User: How does this nanobody sit on its target, Protein Syd from Psychromonas ingrahamii?

Target: MNHTTQTQLFDFFERFKAHWQTQKKSLPQAIFEPQWISPCQIGEVENQLIFWSPIKREPALDMSNIEQALDIKLHPSIVDFFCSAYSAGLPAVYQDHPIELIQAWNDEDFNLLQENMLAHFMMQKRLKQPASMFIASCSDEMQIVSVLNATGEVQLETLGKGQEAILAENLADFLATLTPVIIE

Starting design: EVQLVESGGGVVQPGRSLRLSCAASGFSLIFFNMHWVRQAPGKGLEWIGNILNEGITNYNPSLKSLVTISRDDSTNTLYLQMNSLRAEDTAIYYCARSPLVKLRPPSLDDLSSWGKGTLVTVSS

Predicted starting complex, target first:
Amino acid sequence: MNHTTQTQLFDFFERFKAHWQTQKKSLPQAIFEPQWISPCQIGEVENQLIFWSPIKREPALDMSNIEQALDIKLHPSIVDFFCSAYSAGLPAVYQDHPIELIQAWNDEDFNLLQENMLAHFMMQKRLKQPASMFIASCSDEMQIVSVLNATGEVQLETLGKGQEAILAENLADFLATLTPVIIE
Amino acid sequence: EVQLVESGGGVVQPGRSLRLSCAASGFSLIFFNMHWVRQAPGKGLEWIGNILNEGITNYNPSLKSLVTISRDDSTNTLYLQMNSLRAEDTAIYYCARSPLVKLRPPSLDDLSSWGKGTLVTVSS
Repeated sequence: MNHTTQTQLFDFFERFKAHWQTQKKSLPQAIFEPQWISPCQIGEVENQLIFWSPIKREPALDMSNIEQALDIKLHPSIVDFFCSAYSAGLPAVYQDHPIELIQAWNDEDFNLLQENMLAHFMMQKRLKQPASMFIASCSDEMQIVSVLNATGEVQLETLGKGQEAILAENLADFLATLTPVIIE
Repeated sequence: EVQLVESGGGVVQPGRSLRLSCAASGFSLIFFNMHWVRQAPGKGLEWIGNILNEGITNYNPSLKSLVTISRDDSTNTLYLQMNSLRAEDTAIYYCARSPLVKLRPPSLDDLSSWGKGTLVTVSS
């Protein structure tokens, strides 16, 4: 069990909310989509926006269906990162580089995320690349931040080319270094 | 330069089938999630569905029985098959891409590149 990843994820959620409170005097806001409801939503829709907060998932979800389908064991930090909460995507900066942490907004989003994970692992197998799992998007659409499944290291990789850099020894350390941002 | 070019639109009679194509250049389809979206006259954008790497598809539930999305990675081409066309299927049809790590119906904000669209008119 990697409670350090879960602890640092929820610490980042608190830093993200604190940043919103400092800059906007409110909880985070998202565009309201009537077909895309989340446990994270708080209050009423105003001007097509709704306030939200990350919500801890109790009990936590798992990804055993992905593990069975691919005959792999996911690194515990990947599971903790995606299965511990509901949240919107979280804009952040890593050492001056903008990223957006990927989270599941609702149960349907979590199911779609798992389909995307399956497709990603299948592509990596076909291209004979090491198994890794995306955790954040980058400004360059050909780049992702991912966790190496075998080691738990956090890397920057270019799709189709592979690892560009190791960013952190583990996901908990990576999350601890992120600075939250608000996208206007 | 990233380009998406839709083709295959035109005037069709109700009840017929039509296949639209989207030719992609400047990138490989295997590194993106590909989408079809339409806009009927006077209406907002409506997400039709997507196709992920390895052929996994998701559809707008209201359209699921009427459409099929496929792709041919060797020609870098995306397809939309539409069956049993109705007057309400009259729209401009767009293909679009999203980053590999972003998958979300019905949020169109994640679509990073769009074609210019192809008009389908269903008229008797």

Advisor: All structures here are modelled, and every outcome is a prediction drawn from them, not a measurement. Numbering runs sequentially along each chain rather than by an antibody scheme.

Of the three binding loops, CDR2 lies along the target's helical stretch from Leu112 to Arg126, while CDR1 rests Phe31 and Phe32 around target Met142. CDR3 sets Val101 against a largely hydrophobic target patch of Ile102, Phe134, Ser137 and Ile144, and uses Arg97 and Ser112 to hold target Glu141. This design is the first baseline.

User: What happens with L52I and S112H?

Advisor: The mutant is computed to be neutral, so the baseline stays. Binder Ile52 meets target Glu115, Asn116 and Ala119 just as leucine does, and binder His112 preserves serine's hydrogen bond to target Glu141.

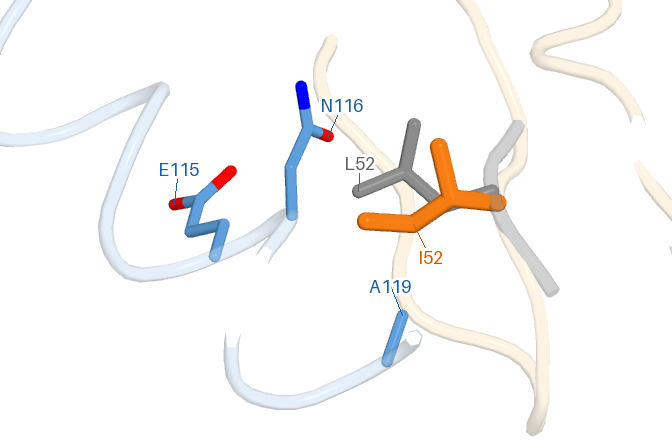
L52I is shown with the old side chain gray, the new one orange, and target Glu115, Asn116 and Ala119 blue. Here and below, any dashes link polar atoms that lie close in one sampled model; only those that persist from model to model count as bonds in the text.

User: What about F31I, E54W and P99R?

Advisor: Together they are computed to be strongly unfavorable. Binder Ile31 loses phenylalanine's contact with target Gly160, and Trp54 trades a salt bridge to target Arg126 for packing further along the helix. Binder Arg99 adds a hydrogen bond to the backbone of target Cys138, apparently without compensating. No single mutation can be blamed.

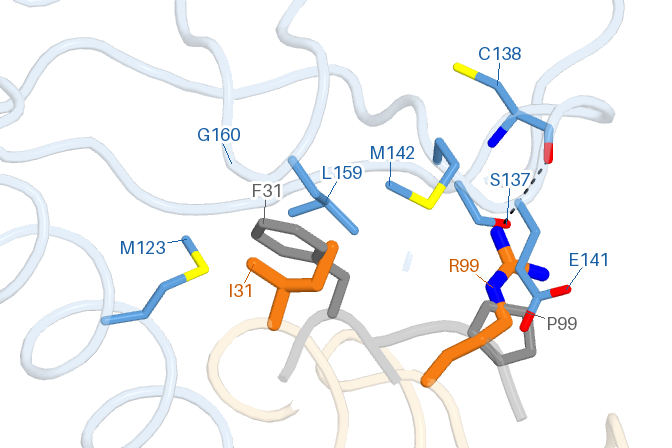
F31I and P99R appear with target Met123, Cys138, Glu141, Met142, Leu159 and Gly160.

User: And F32I with E54F?

Advisor: That pair is computed to be unfavorable. Binder Ile32 loses target Met142, and Phe54 leaves target Met122, Met123 and Arg126 for Glu115, Asn116 and Ala119. The whole nanobody shifts, which may mean a bulky ring fits poorly at position 54.

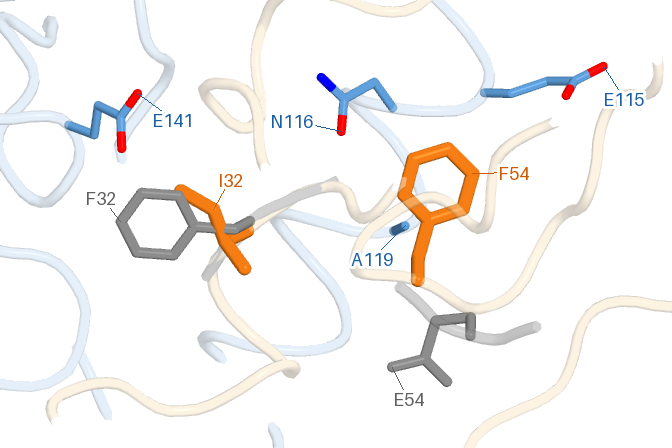
E54F and F32I are shown near target Glu115, Asn116, Ala119 and Glu141, with the old binder laid onto the new pose.

User: How do I56H and V101R fare?

Advisor: They are computed to be unfavorable, though with some doubt. Binder His56 gives up isoleucine's packing against target Glu115, Leu118 and Ala119. Binder Arg101 stays on the hydrophobic patch and adds a hydrogen bond to the backbone of target Glu141, so the lost helix packing is one plausible cost.

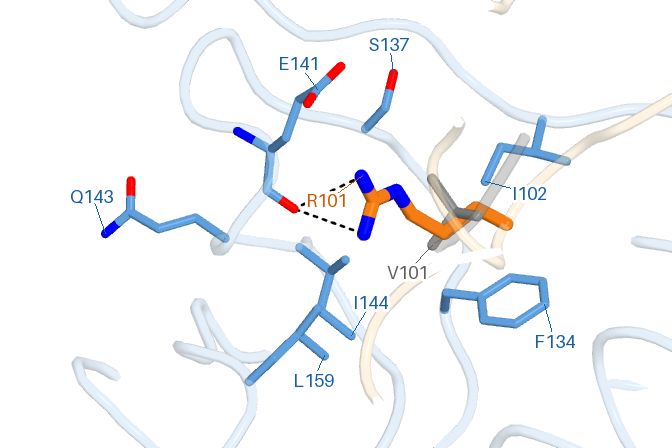
V101R is drawn among target Ile102, Phe134, Ser137, Glu141 and Ile144.

User: What do N58R and K102L do?

Advisor: This mutant is computed to be slightly favorable and becomes the baseline. In CDR2, Arg58 turns asparagine's hydrogen bond with target Glu115 into a salt bridge, and hydrogen-bonds to target Asn116 and the Leu112 backbone. In CDR3, Leu102 forfeits lysine's salt bridge to target Glu100. Arginine's reach and multiple donors may outweigh that loss, though neither mutation is tested alone.

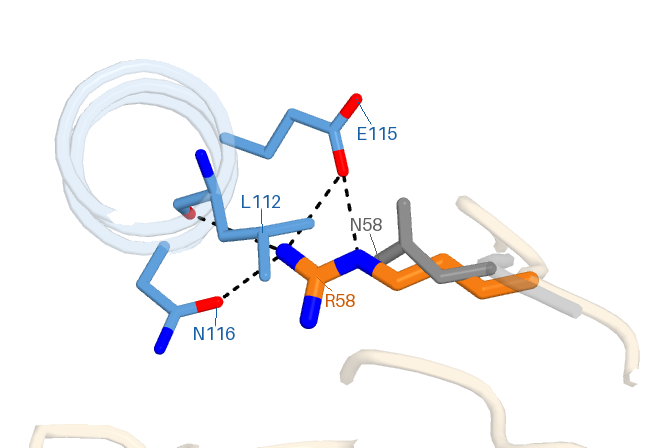
N58R is shown beside target Leu112, Glu115 and Asn116.

User: What about P99N and V101E?

Advisor: They are computed to be neutral and are not kept. Binder Asn99 only grazes target Glu141, where proline packs, while Glu101 retains valine's contacts with target Ile102 and Phe134. The contacts don't explain why a charge is tolerated there.

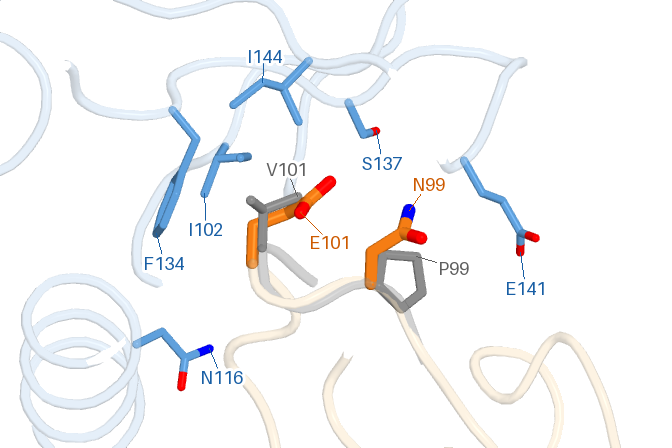
V101E and P99N appear with target Ile102, Phe134, Ser137 and Glu141.

User: And S28P with S107R?

Advisor: The computed result is essentially unchanged, and the baseline stands. Binder Pro28 brushes target Met142, and Arg107 turns a faint contact with target Glu33 into a salt bridge. Binder Phe31 meanwhile loses some packing, perhaps cancelling the gain.

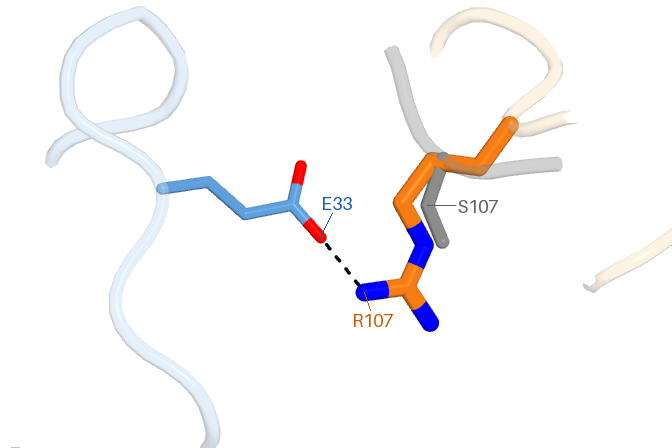
S107R is drawn with target Glu33.

User: What comes of N53P, L100P and V101Y?

Advisor: The trio is computed to be favorable and is carried forward. Binder Pro53 adds target Met123 to its contact with Ala119. Binder Pro100 keeps the backbone hydrogen bond to target Asn116 and picks up Leu159. Binder Tyr101 reaches target Ser137 and Ile144 as well as Ile102 and Phe134. The ring may cover that patch more fully while the prolines stiffen their loops, but the credit is shared.

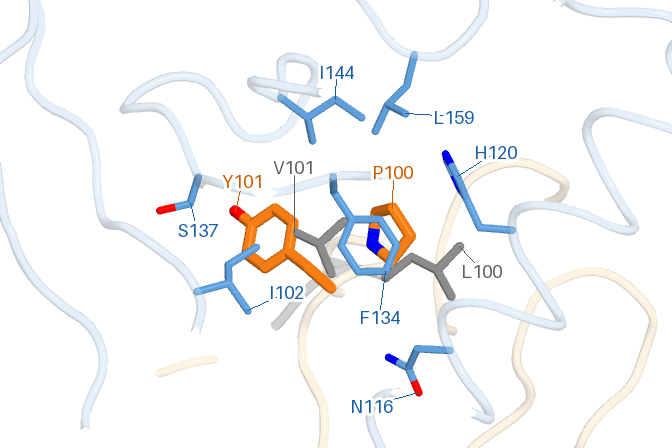
V101Y and L100P are shown with target Ile102, Asn116, Phe134, Ser137, Ile144 and Leu159.

User: How about F31L, Y101I and S112Y?

Advisor: This combination is computed to be strongly unfavorable. The smaller binder Leu31 loses target Leu127 and Leu159, and Tyr112 rests against target Glu141 without serine's hydrogen bond. Binder Ile101 touches the same residues as tyrosine, so any cost of removing that ring is not evident from its contacts.

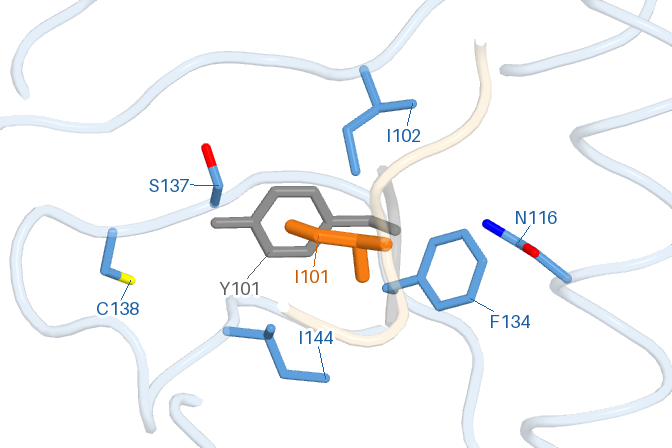
Y101I appears among target Ile102, Phe134, Ser137 and Ile144.

User: What about P53Y and R104F?

Advisor: These are computed to be strongly unfavorable too. Binder Tyr53 gains target Met122 and a hydrogen bond to Arg126, but neighbouring binder Leu52 loses its hold on the helix. In CDR3, Phe104 keeps target Trp36 and gains Leu112, yet sacrifices arginine's salt bridge to target Glu33. Crowding in CDR2, the lost charge pair, or both could be responsible.

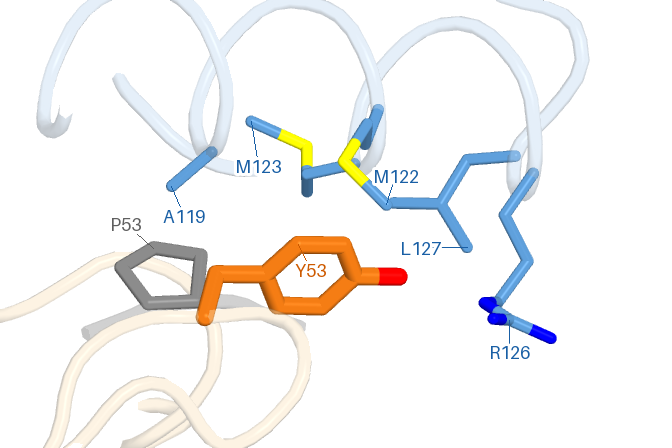
P53Y is drawn against target Ala119, Met122, Met123 and Arg126.

User: And S28P with L108P?

Advisor: The pair is computed to be slightly favorable, making a new baseline. Binder Pro28 lightly touches target Met142 and Gly160, where serine has no lasting contact, and binder position 108 has no stable partner either way. Binder Ile30, Phe31 and Pro100 all gain packing, suggesting an indirect effect through loop shape.

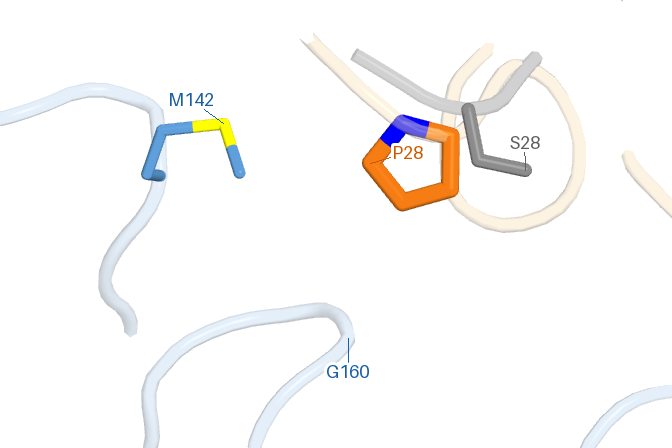
S28P is shown near target Met142 and Gly160.

User: What do F31L and N33A do?

Advisor: They are computed to be neutral and are left behind. Binder Leu31 loses target Leu127 and Gln129 but keeps Met123, Leu159 and Gly160, which may be enough. Binder Ala33 drops only a glancing contact with target Asn116.

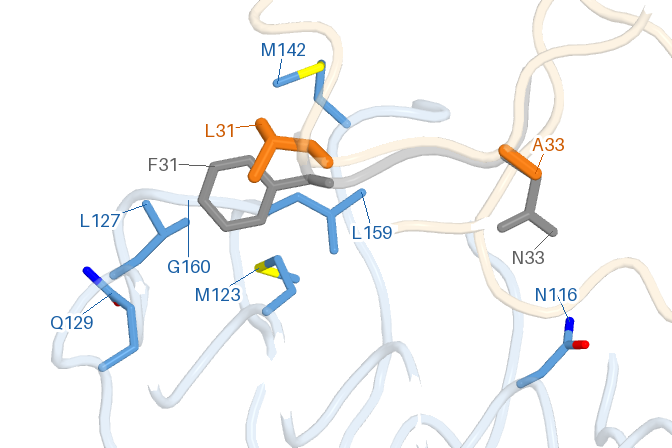
F31L and N33A appear with target Asn116, Met123, Leu127, Gln129, Leu159 and Gly160.

User: How do I30E and N33G fare?

Advisor: This CDR1 mutant is computed to be unfavorable. Binder Glu30 exchanges packing on target Met123 and Leu127 for a salt bridge to Arg126, which already has acidic partners in the baseline and may gain little from another. Binder Gly33 loses the faint contact with target Asn116 and could also loosen the loop.

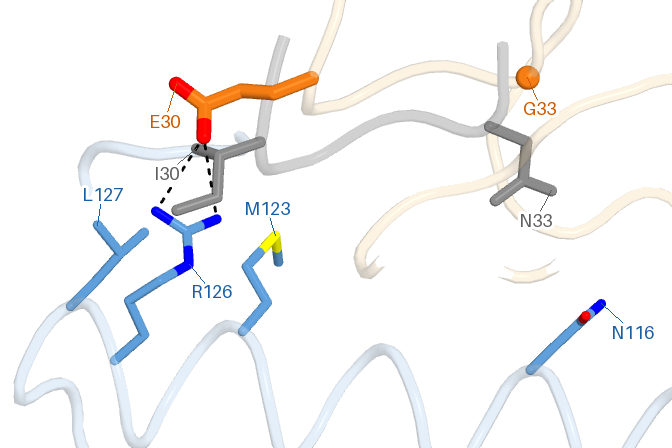
I30E and N33G are drawn with target Asn116, Met123, Arg126 and Leu127.

User: What about P100I and D110L?

Advisor: Their effect is computed to be negligible, so the baseline holds. Binder Ile100 loses target Leu159 and gains His120, while keeping Phe134 and the hydrogen bond to Asn116. That bond uses the binder's backbone, which probably explains why it survives. Binder position 110 engages the target in neither form.

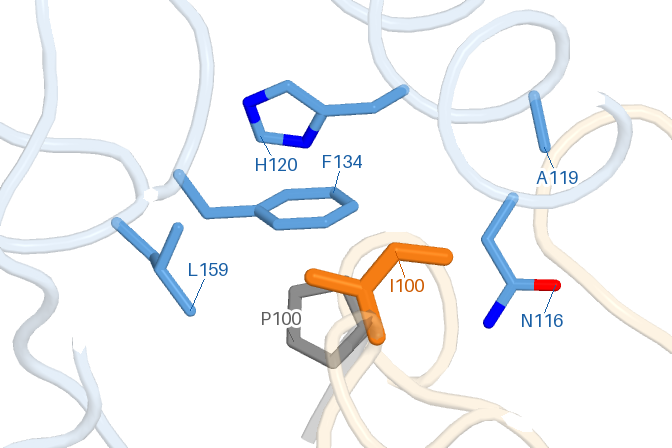
P100I is shown with target Asn116, His120, Phe134 and Leu159.

User: And L52N with R58V?

Advisor: That mutant is computed to be strongly unfavorable. Short, nonpolar binder Val58 loses all of arginine's links to target Leu112, Glu115 and Asn116. Polar binder Asn52 merely skims the helix, where leucine packs against target Asn116 and Ala119. Both losses plausibly weaken CDR2's predicted grip.

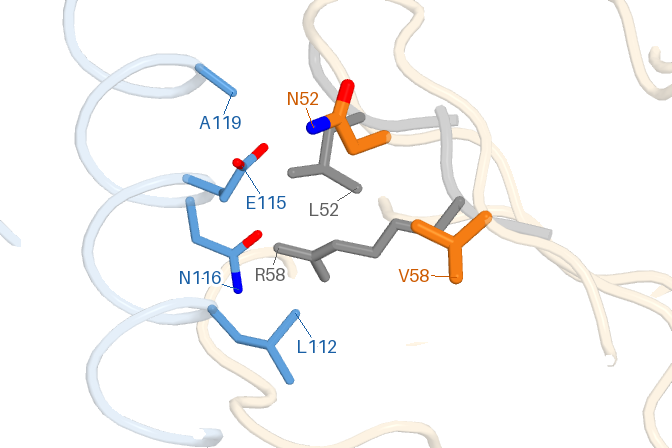
L52N and R58V appear beside target Leu112, Glu115, Asn116 and Ala119.

User: What happens with F31L, F32Y and E54G?

Advisor: The set is computed to be neutral and is not adopted. Binder Leu31 again keeps target Met123, Leu159 and Gly160, while Tyr32 loses target Met142. Binder Gly54 gives up its packing and the salt bridge to target Arg126, but forms a backbone-to-backbone hydrogen bond with target Ala119. That salt bridge therefore seems replaceable.

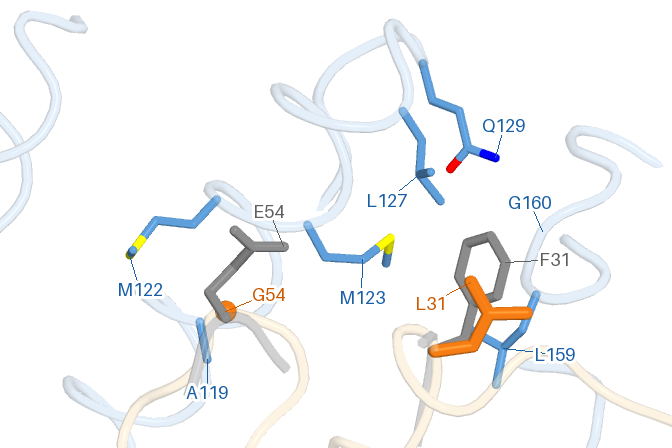
F31L and E54G are drawn with target Ala119, Met122, Met123, Leu127, Leu159 and Gly160.

User: How about P28A, P100I and D109E?

Advisor: They are computed to make little difference, and the baseline remains. Binder Ala28 loses proline's light contacts, Ile100 retains target Asn116 and Phe134, and binder position 109 stays acidic with no regular partner.

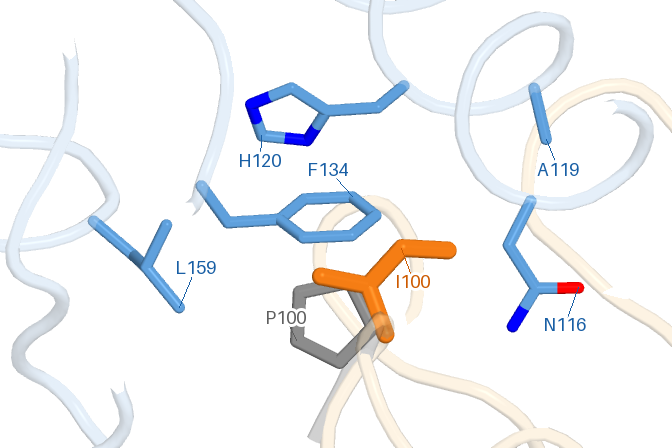
P100I appears among target Asn116, Ala119, His120, Phe134 and Leu159.

User: Which design comes out best overall?

Advisor: The one carrying S28P, N53P, N58R, L100P, V101Y, K102L and L108P. It is computed to be far more favorable than the start, and its interface is modelled with confidence.

Final design: EVQLVESGGGVVQPGRSLRLSCAASGFPLIFFNMHWVRQAPGKGLEWIGNILPEGITRYNPSLKSLVTISRDDSTNTLYLQMNSLRAEDTAIYYCARSPPYLLRPPSPDDLSSWGKGTLVTVSS

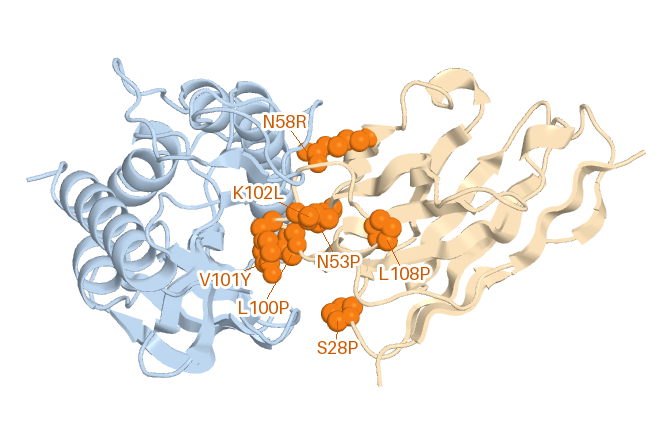
The final complex shows the target in pale blue and the binder in pale orange, with side chains that differ from the start as orange spheres.

User: What does this target want from a binder?

Advisor: The predictions favor hydrophobic packing supported by well-placed polar anchors, though mutations come in groups, so individual roles are inferred. Along the target helix, they favor arginine at binder position 58, facing target Glu115 and Asn116, with aliphatic side chains at binder positions 52 and 56 and proline at 53. In CDR1, they favor hydrophobic residues at 30 and 31 and an aromatic at 32, covering the surface around target Met123, Leu127 and Leu159.

In CDR3, the best design sets Tyr101 on the patch around target Phe134, while binder position 100 keeps its backbone hydrogen bond as leucine, proline or isoleucine. Binder Arg97 and Ser112 hold target Glu141, and binder Arg104 pairs with target Glu33 and Asp109. Prolines at binder positions 28 and 108 together add a slight predicted gain.

The predictions disfavor mutants that put bulky aromatics at binder positions 53 or 54, replace the packing at 30, 52 or probably 56 with polar side chains, or remove the polar bonds at 58, 104 or 112. An extra salt bridge is no guarantee of a better prediction, especially when packing is lost along with it.